Editing an antibody Fv against ClgR

The binder covered a mostly helical surface of ClgR, a transcriptional regulator from Mycobacterium tuberculosis. The patch centered on one helix and the short loop after it, where several arginines lay alongside an aspartate, a methionine and exposed backbone.

The target sequence: MAALVREVVGDVLRGARMSQGRTLREVSDSARVSLGYLSEIERGRKEPSSELLSAICTALQLPLSVVLIDAGERMARQERLARATPAGRATGATIDASTKVVIAPVVSLAVA

The starting Fv: VH: QVQLVQSGAEVKKPGASVKVSCKASGYTFTQHAIHWVRQAPGQGLEWMGRIIVREGSTKYAPRLQDRVTMTRDTSTSTVYMELSSLRSEDTAVYYCARNDYYKPQYWGQGTTVTVSS VL: DVVMTQSPLSLPVTLGQPASISCKSSQSIDEDDDDITFNWFQQRPGQSPRRLIYEVSKRTSGVPDRFSGSGSGTDFTLKISRVEAEDVGVYYCMQMDVSSFTFGQGTRLEIK

Every structure and binding effect described here was predicted by computation, not measured. Residues are numbered sequentially along each chain, not by an antibody scheme. Each step edited the parent sequence, meaning the best design so far, and was compared with it.

Step 1 combined heavy-chain Q31N with light-chain D32E. The glutamine had hydrogen-bonded to target Q20 and the Q61 backbone and rested on L62, while the aspartate had grazed target R43. Predicted binding was about the same, and the parent sequence stayed. In a shifted pose, both new residues only brushed the target, but contacts gained elsewhere may have compensated.

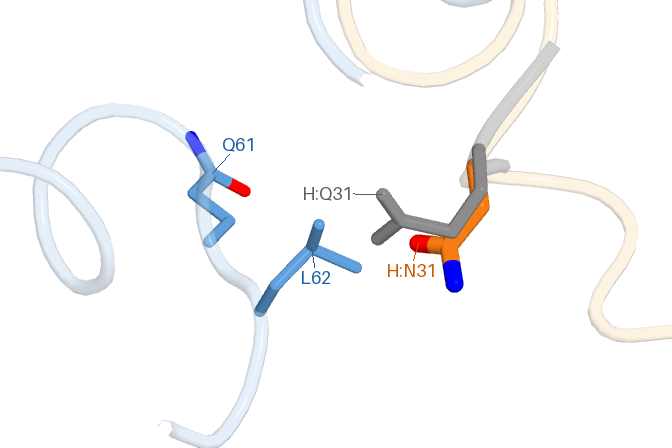
Heavy-chain Q31N near target Q61 and L62, with the old binder laid onto the new pose, the old side chain gray, the new one orange and target residues blue. Dashes in these pictures mark polar contacts in a single prediction; some don't hold up in repeat predictions, and the text doesn't count them.

Step 2 paired the same heavy-chain Q31N with heavy-chain E55D, at a CDR-H2 position that had no lasting target contact. The design scored about level with the parent sequence and was not kept. The asparagine lay against target P63 and the aspartate hydrogen-bonded to target Q61, apparently an even trade for the glutamine's bonds.

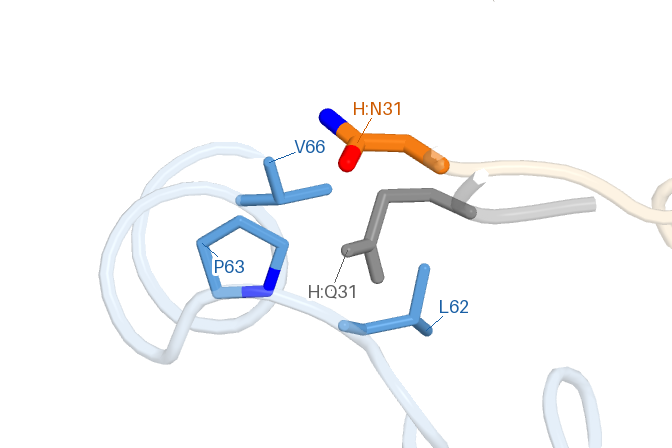
Heavy-chain Q31N near target L62, P63 and V66, with the old binder laid onto the new pose.

Step 3 tried heavy-chain Q31N with light-chain M96G, removing a CDR-L3 methionine that had skimmed target M18. The pair was predicted to impair binding, though with some doubt, and was dropped. The glycine made no steady contact and the asparagine only faint ones, so trimming both may have loosened the fit.

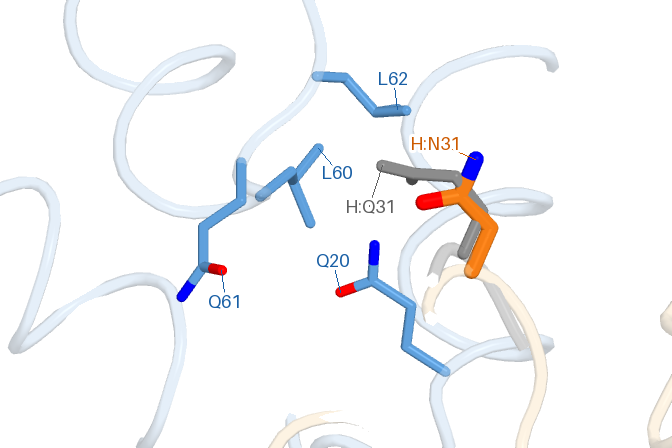
Heavy-chain Q31N near target Q20, L60, Q61 and L62.

Step 4 made light-chain D34Y and D35F in CDR-L1, where the aspartates had formed salt bridges with target R43 and R17, respectively. The edits were expected to make little difference and were not kept. The pose shifted, with the tyrosine hydrogen-bonding to target R43 and the phenylalanine lying against target R14. Aromatic rings can pack well against arginine, which may have offset the lost charge pairs.

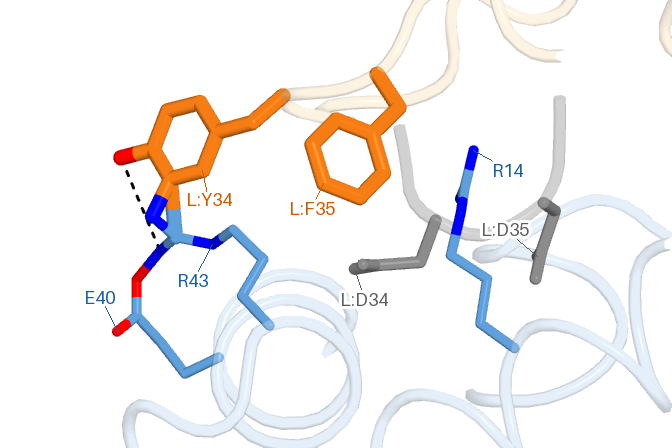
Light-chain D34Y and D35F near target R14, E40 and R43, with the old binder laid onto the new pose.

Step 5 introduced heavy-chain I52W and light-chain V98N. The isoleucine had just reached target Q20 and G21, while the valine had nestled against target M18, G21, R22 and T23. The edits were expected to hurt, though not with certainty, and were discarded. The tryptophan leaned on target Q20, and the asparagine bonded to the target R22 backbone but lost the packing on M18 and T23. That spot may prefer a nonpolar side chain.

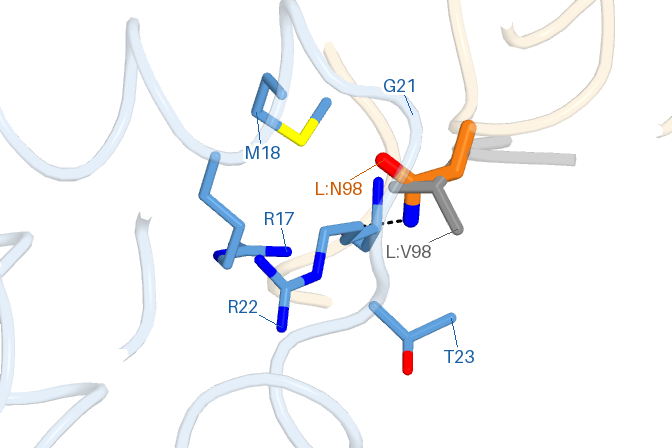
Light-chain V98N near target R17, M18, G21, R22 and T23.

Step 6 repeated heavy-chain Q31N and light-chain D32E and added heavy-chain P104L, at a CDR-H3 proline that had stood clear of the target. The design scored far below the parent sequence and was dropped. The glutamate formed a salt bridge with target R45, and the leucine stayed off the target. Only the proline edit distinguished this from step 1, so an altered loop shape is plausible, but the contacts did not explain the loss.

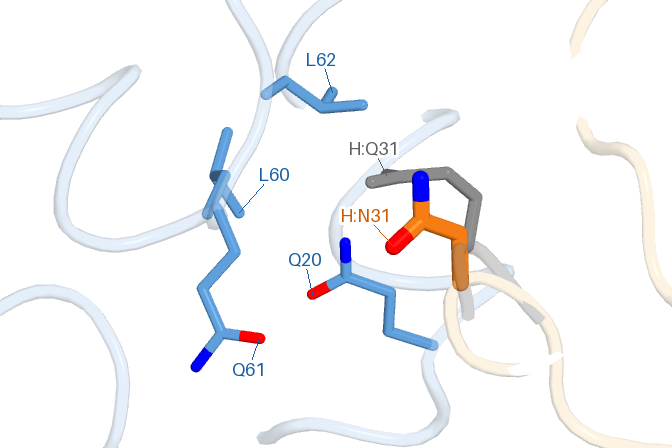
Heavy-chain Q31N beside target Q20, L60, Q61 and L62.

Step 7 joined heavy-chain Q31N to heavy-chain Y102N. This CDR-H3 tyrosine had covered target D11 and G15 and bonded to the D11 backbone. The pair was predicted to improve binding and entered the parent sequence. Heavy-chain N102 and light-chain Y54 both hydrogen-bonded to target D11. Since Q31N had brought no gain in other combinations, better polar pairing with D11 is the likelier cause, although neither edit was tested alone.

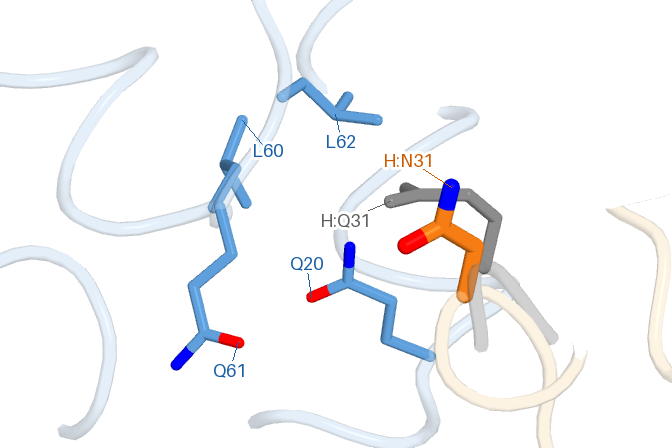
Heavy-chain Q31N with target Q20, L60, Q61 and L62.

Step 8 made heavy-chain R54Q with light-chain D32A and D35E. The arginine had bonded to target Q61 while sitting near the like-charged R22. Light-chain D32 had grazed target R43, and light-chain D35 had paired with target R17. The result scored below the parent sequence and was set aside. The new residues kept the links to target Q61 and R17, but hydrogen bonds to target S19 and D11 disappeared elsewhere, which may account for the decline.

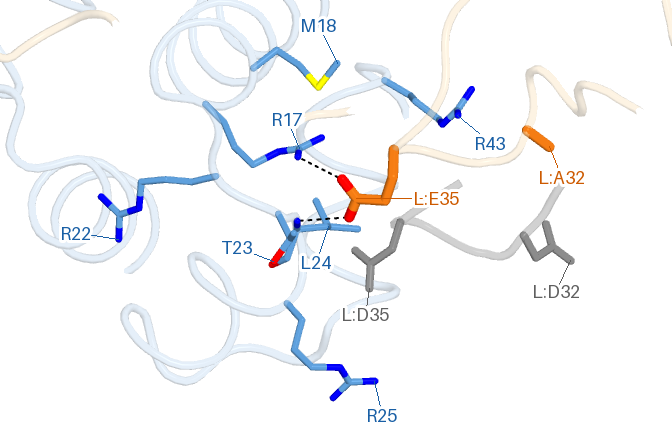
Light-chain D35E and D32A near target R17, M18, R22, T23, L24, R25 and R43.

Step 9 made heavy-chain Y101R and N102G. The tyrosine had lain across target R14, G15 and M18, and the asparagine had bonded to target D11. These edits were predicted to impair binding severely and were dropped. The arginine formed a salt bridge with D11, but the glycine lost contact, the pose shifted, and bonds to the backbone of target M18 and S19 broke. A flexible glycine may have unsettled the loop.

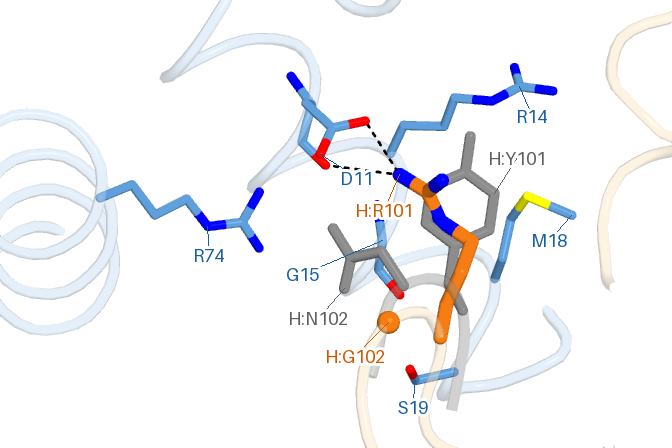
Heavy-chain Y101R and N102G near target D11, R14, G15, M18, S19 and R74.

Step 10 replaced the same tyrosine through heavy-chain Y101R, adding heavy-chain E55D and P104L at positions without steady contacts. Scoring slightly above the parent sequence, this design replaced it. The aspartate formed a salt bridge with target R22, and the arginine formed one with target D11, though nearby R14 and R74 may have repelled it enough to limit the gain. The leucine still made no contact. Y101R and P104L had each appeared in a much poorer design, so their effects probably depended on context.

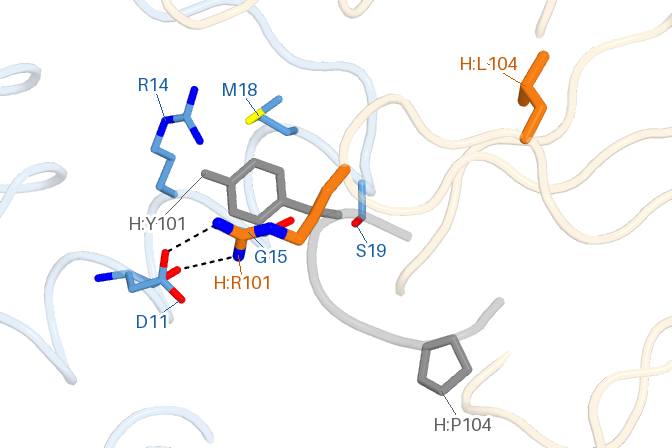
Heavy-chain Y101R and P104L near target D11, R14, G15, M18 and S19.

Step 11 combined heavy-chain Q105H with light-chain M96G, where neither old residue was in steady contact with the target. The edits were expected to help, and both were carried forward. Neither new residue engaged the target, although heavy-chain N99 regained a bond to the target S19 backbone. The contacts explained little. An indirect effect on loop packing is possible, and would fit the different result with M96G in step 3.

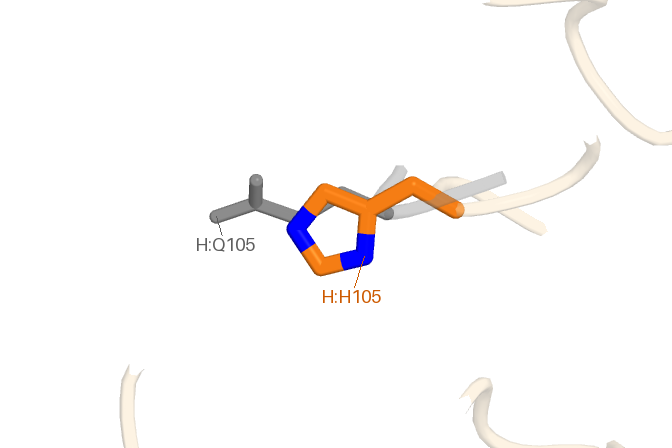
Heavy-chain Q105H, with no target residue close enough to be drawn.

Step 12 made heavy-chain H32L with light-chain D34E and V98Q. The histidine had rested on target S19, the aspartate had bridged target R14 and R43, and the valine had covered target M18 and G21 through T23. The design scored far below the parent sequence and was discarded. It could not be placed reliably on the target, so the loss could not be traced to any contact.

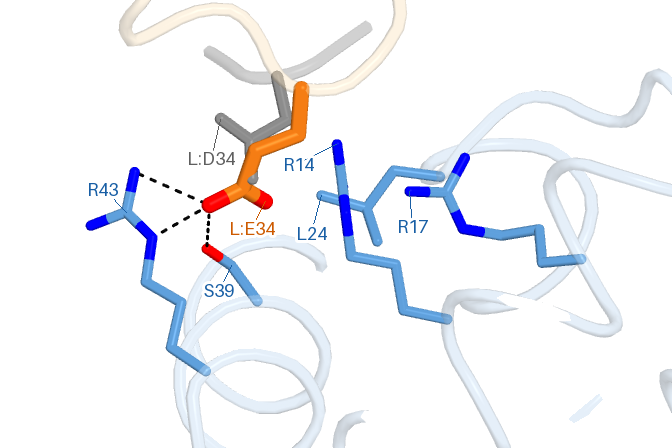
Light-chain D34E near target R14, R17, L24, S39 and R43.

Step 13 brought together heavy-chain I52N and R101K and light-chain S99V. The isoleucine had sat against target G21 and R22, the arginine had paired with target D11, and the serine had brushed target G21 and T23. The set was expected to hurt badly and was dropped. Lysine preserved the D11 salt bridge, but the bridge to target R22 and a backbone bond to target Q20 were lost, suggesting a disturbance around CDR-H1 and CDR-H2.

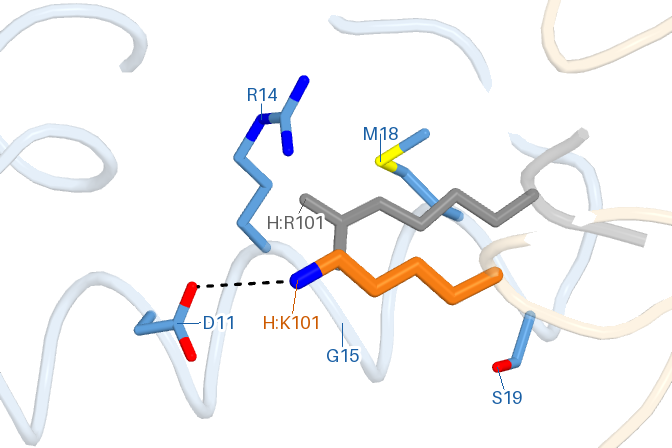
Heavy-chain R101K near target D11, R14, G15, M18 and S19.

Step 14 made heavy-chain D55T and R101Q, replacing the charged partners of target R22 and D11. This was predicted to impair binding greatly, so the parent sequence stood. The threonine only grazed target Q61, and the glutamine lay against target G15 and M18. Losing both salt bridges was the likely cause, though their shares could not be separated.

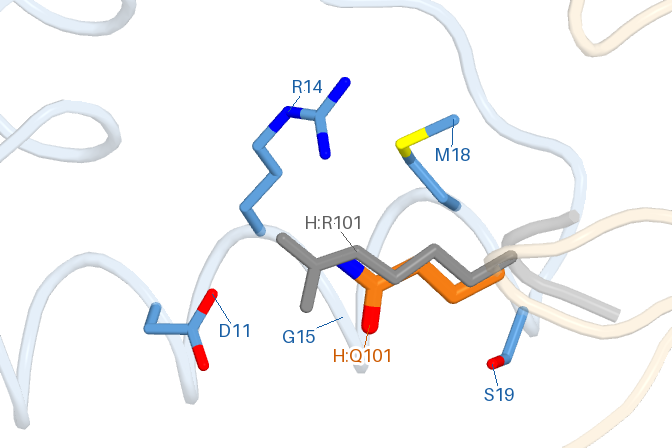
Heavy-chain R101Q near target D11, R14, G15, M18 and S19.

Step 15 introduced heavy-chain N99D and H105D. The asparagine had bonded to the backbone of target M18 and S19, whereas the histidine had no steady partner. The variant scored far below the parent sequence and was not kept. Heavy-chain D99 lost those bonds, probably because aspartate lacks the amide hydrogens that asparagine can donate to backbone carbonyls.

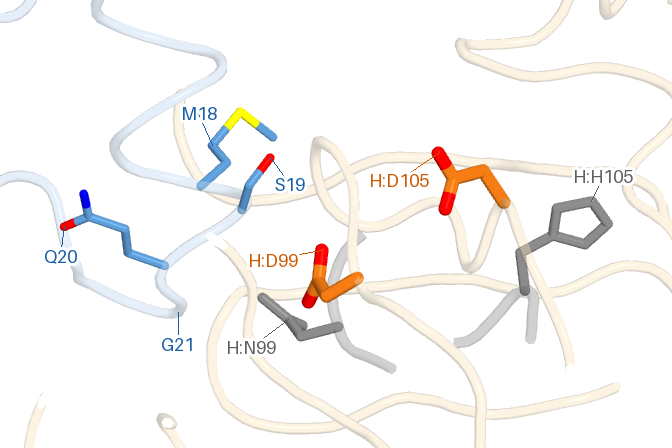
Heavy-chain N99D and H105D near target M18, S19, Q20 and G21.

Step 16 coupled heavy-chain N99D with heavy-chain R54L, whose arginine had leaned on target Q20 and Q61 and bonded to the Q61 backbone. Again the edits were expected to hurt greatly and were dropped. The leucine kept only the packing on Q61, and the aspartate again lost the backbone bonds. This cast suspicion on N99D, although it was never tried alone.

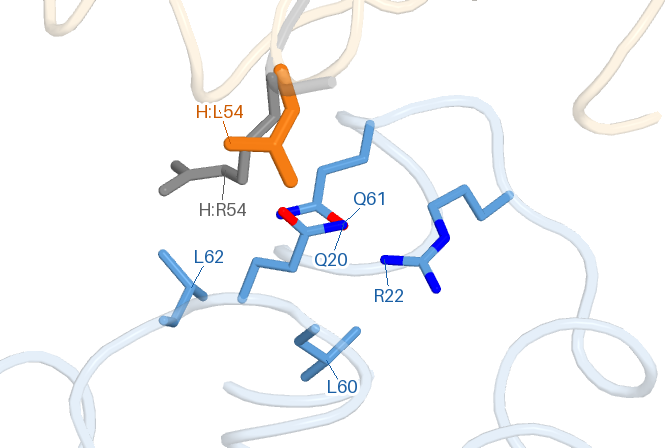
Heavy-chain R54L near target Q20, R22, L60, Q61 and L62.

The best design came from step 11 and scored far above the start in predicted binding. It carried heavy-chain Q31N, E55D, Y101R, Y102N, P104L and Q105H, plus light-chain M96G.

Its sequence: VH: QVQLVQSGAEVKKPGASVKVSCKASGYTFTNHAIHWVRQAPGQGLEWMGRIIVRDGSTKYAPRLQDRVTMTRDTSTSTVYMELSSLRSEDTAVYYCARNDRNKLHYWGQGTTVTVSS VL: DVVMTQSPLSLPVTLGQPASISCKSSQSIDEDDDDITFNWFQQRPGQSPRRLIYEVSKRTSGVPDRFSGSGSGTDFTLKISRVEAEDVGVYYCMQGDVSSFTFGQGTRLEIK

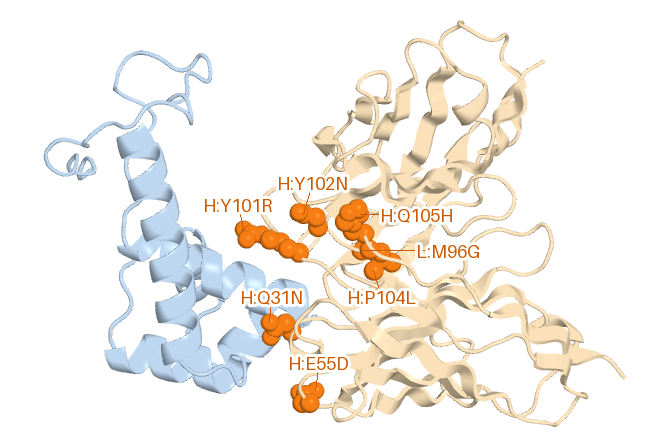
The whole final complex, with the target pale blue, the binder pale orange and side chains that differ from the start as orange spheres.

Overall, the predictions favored a binder that gripped the target's backbone where the helix ended. Heavy-chain N99 offered a neutral amide to target M18 and S19, while the backbones of heavy-chain N31 and A33 bonded to target Q20 and S19. Heavy-chain H32 rested on target S19, and heavy-chain R54 reached the target Q61 backbone. The branched nonpolar side chains of heavy-chain I52 and light-chain V98 covered the loop after the helix.

Around that center, the predictions favored complementary charges: heavy-chain R101 against target D11, heavy-chain D55 against target R22, and light-chain D34 and D35 against target R14, R43 and R17, although aromatics at those light-chain positions did about as well early on. A small polar residue appeared to suit heavy-chain position 102. The changes to avoid, all judged in combinations, were an acid at heavy-chain 99, glycine at heavy-chain 102, neutral residues at both heavy-chain 55 and 101, and polar replacements for heavy-chain I52 or light-chain V98.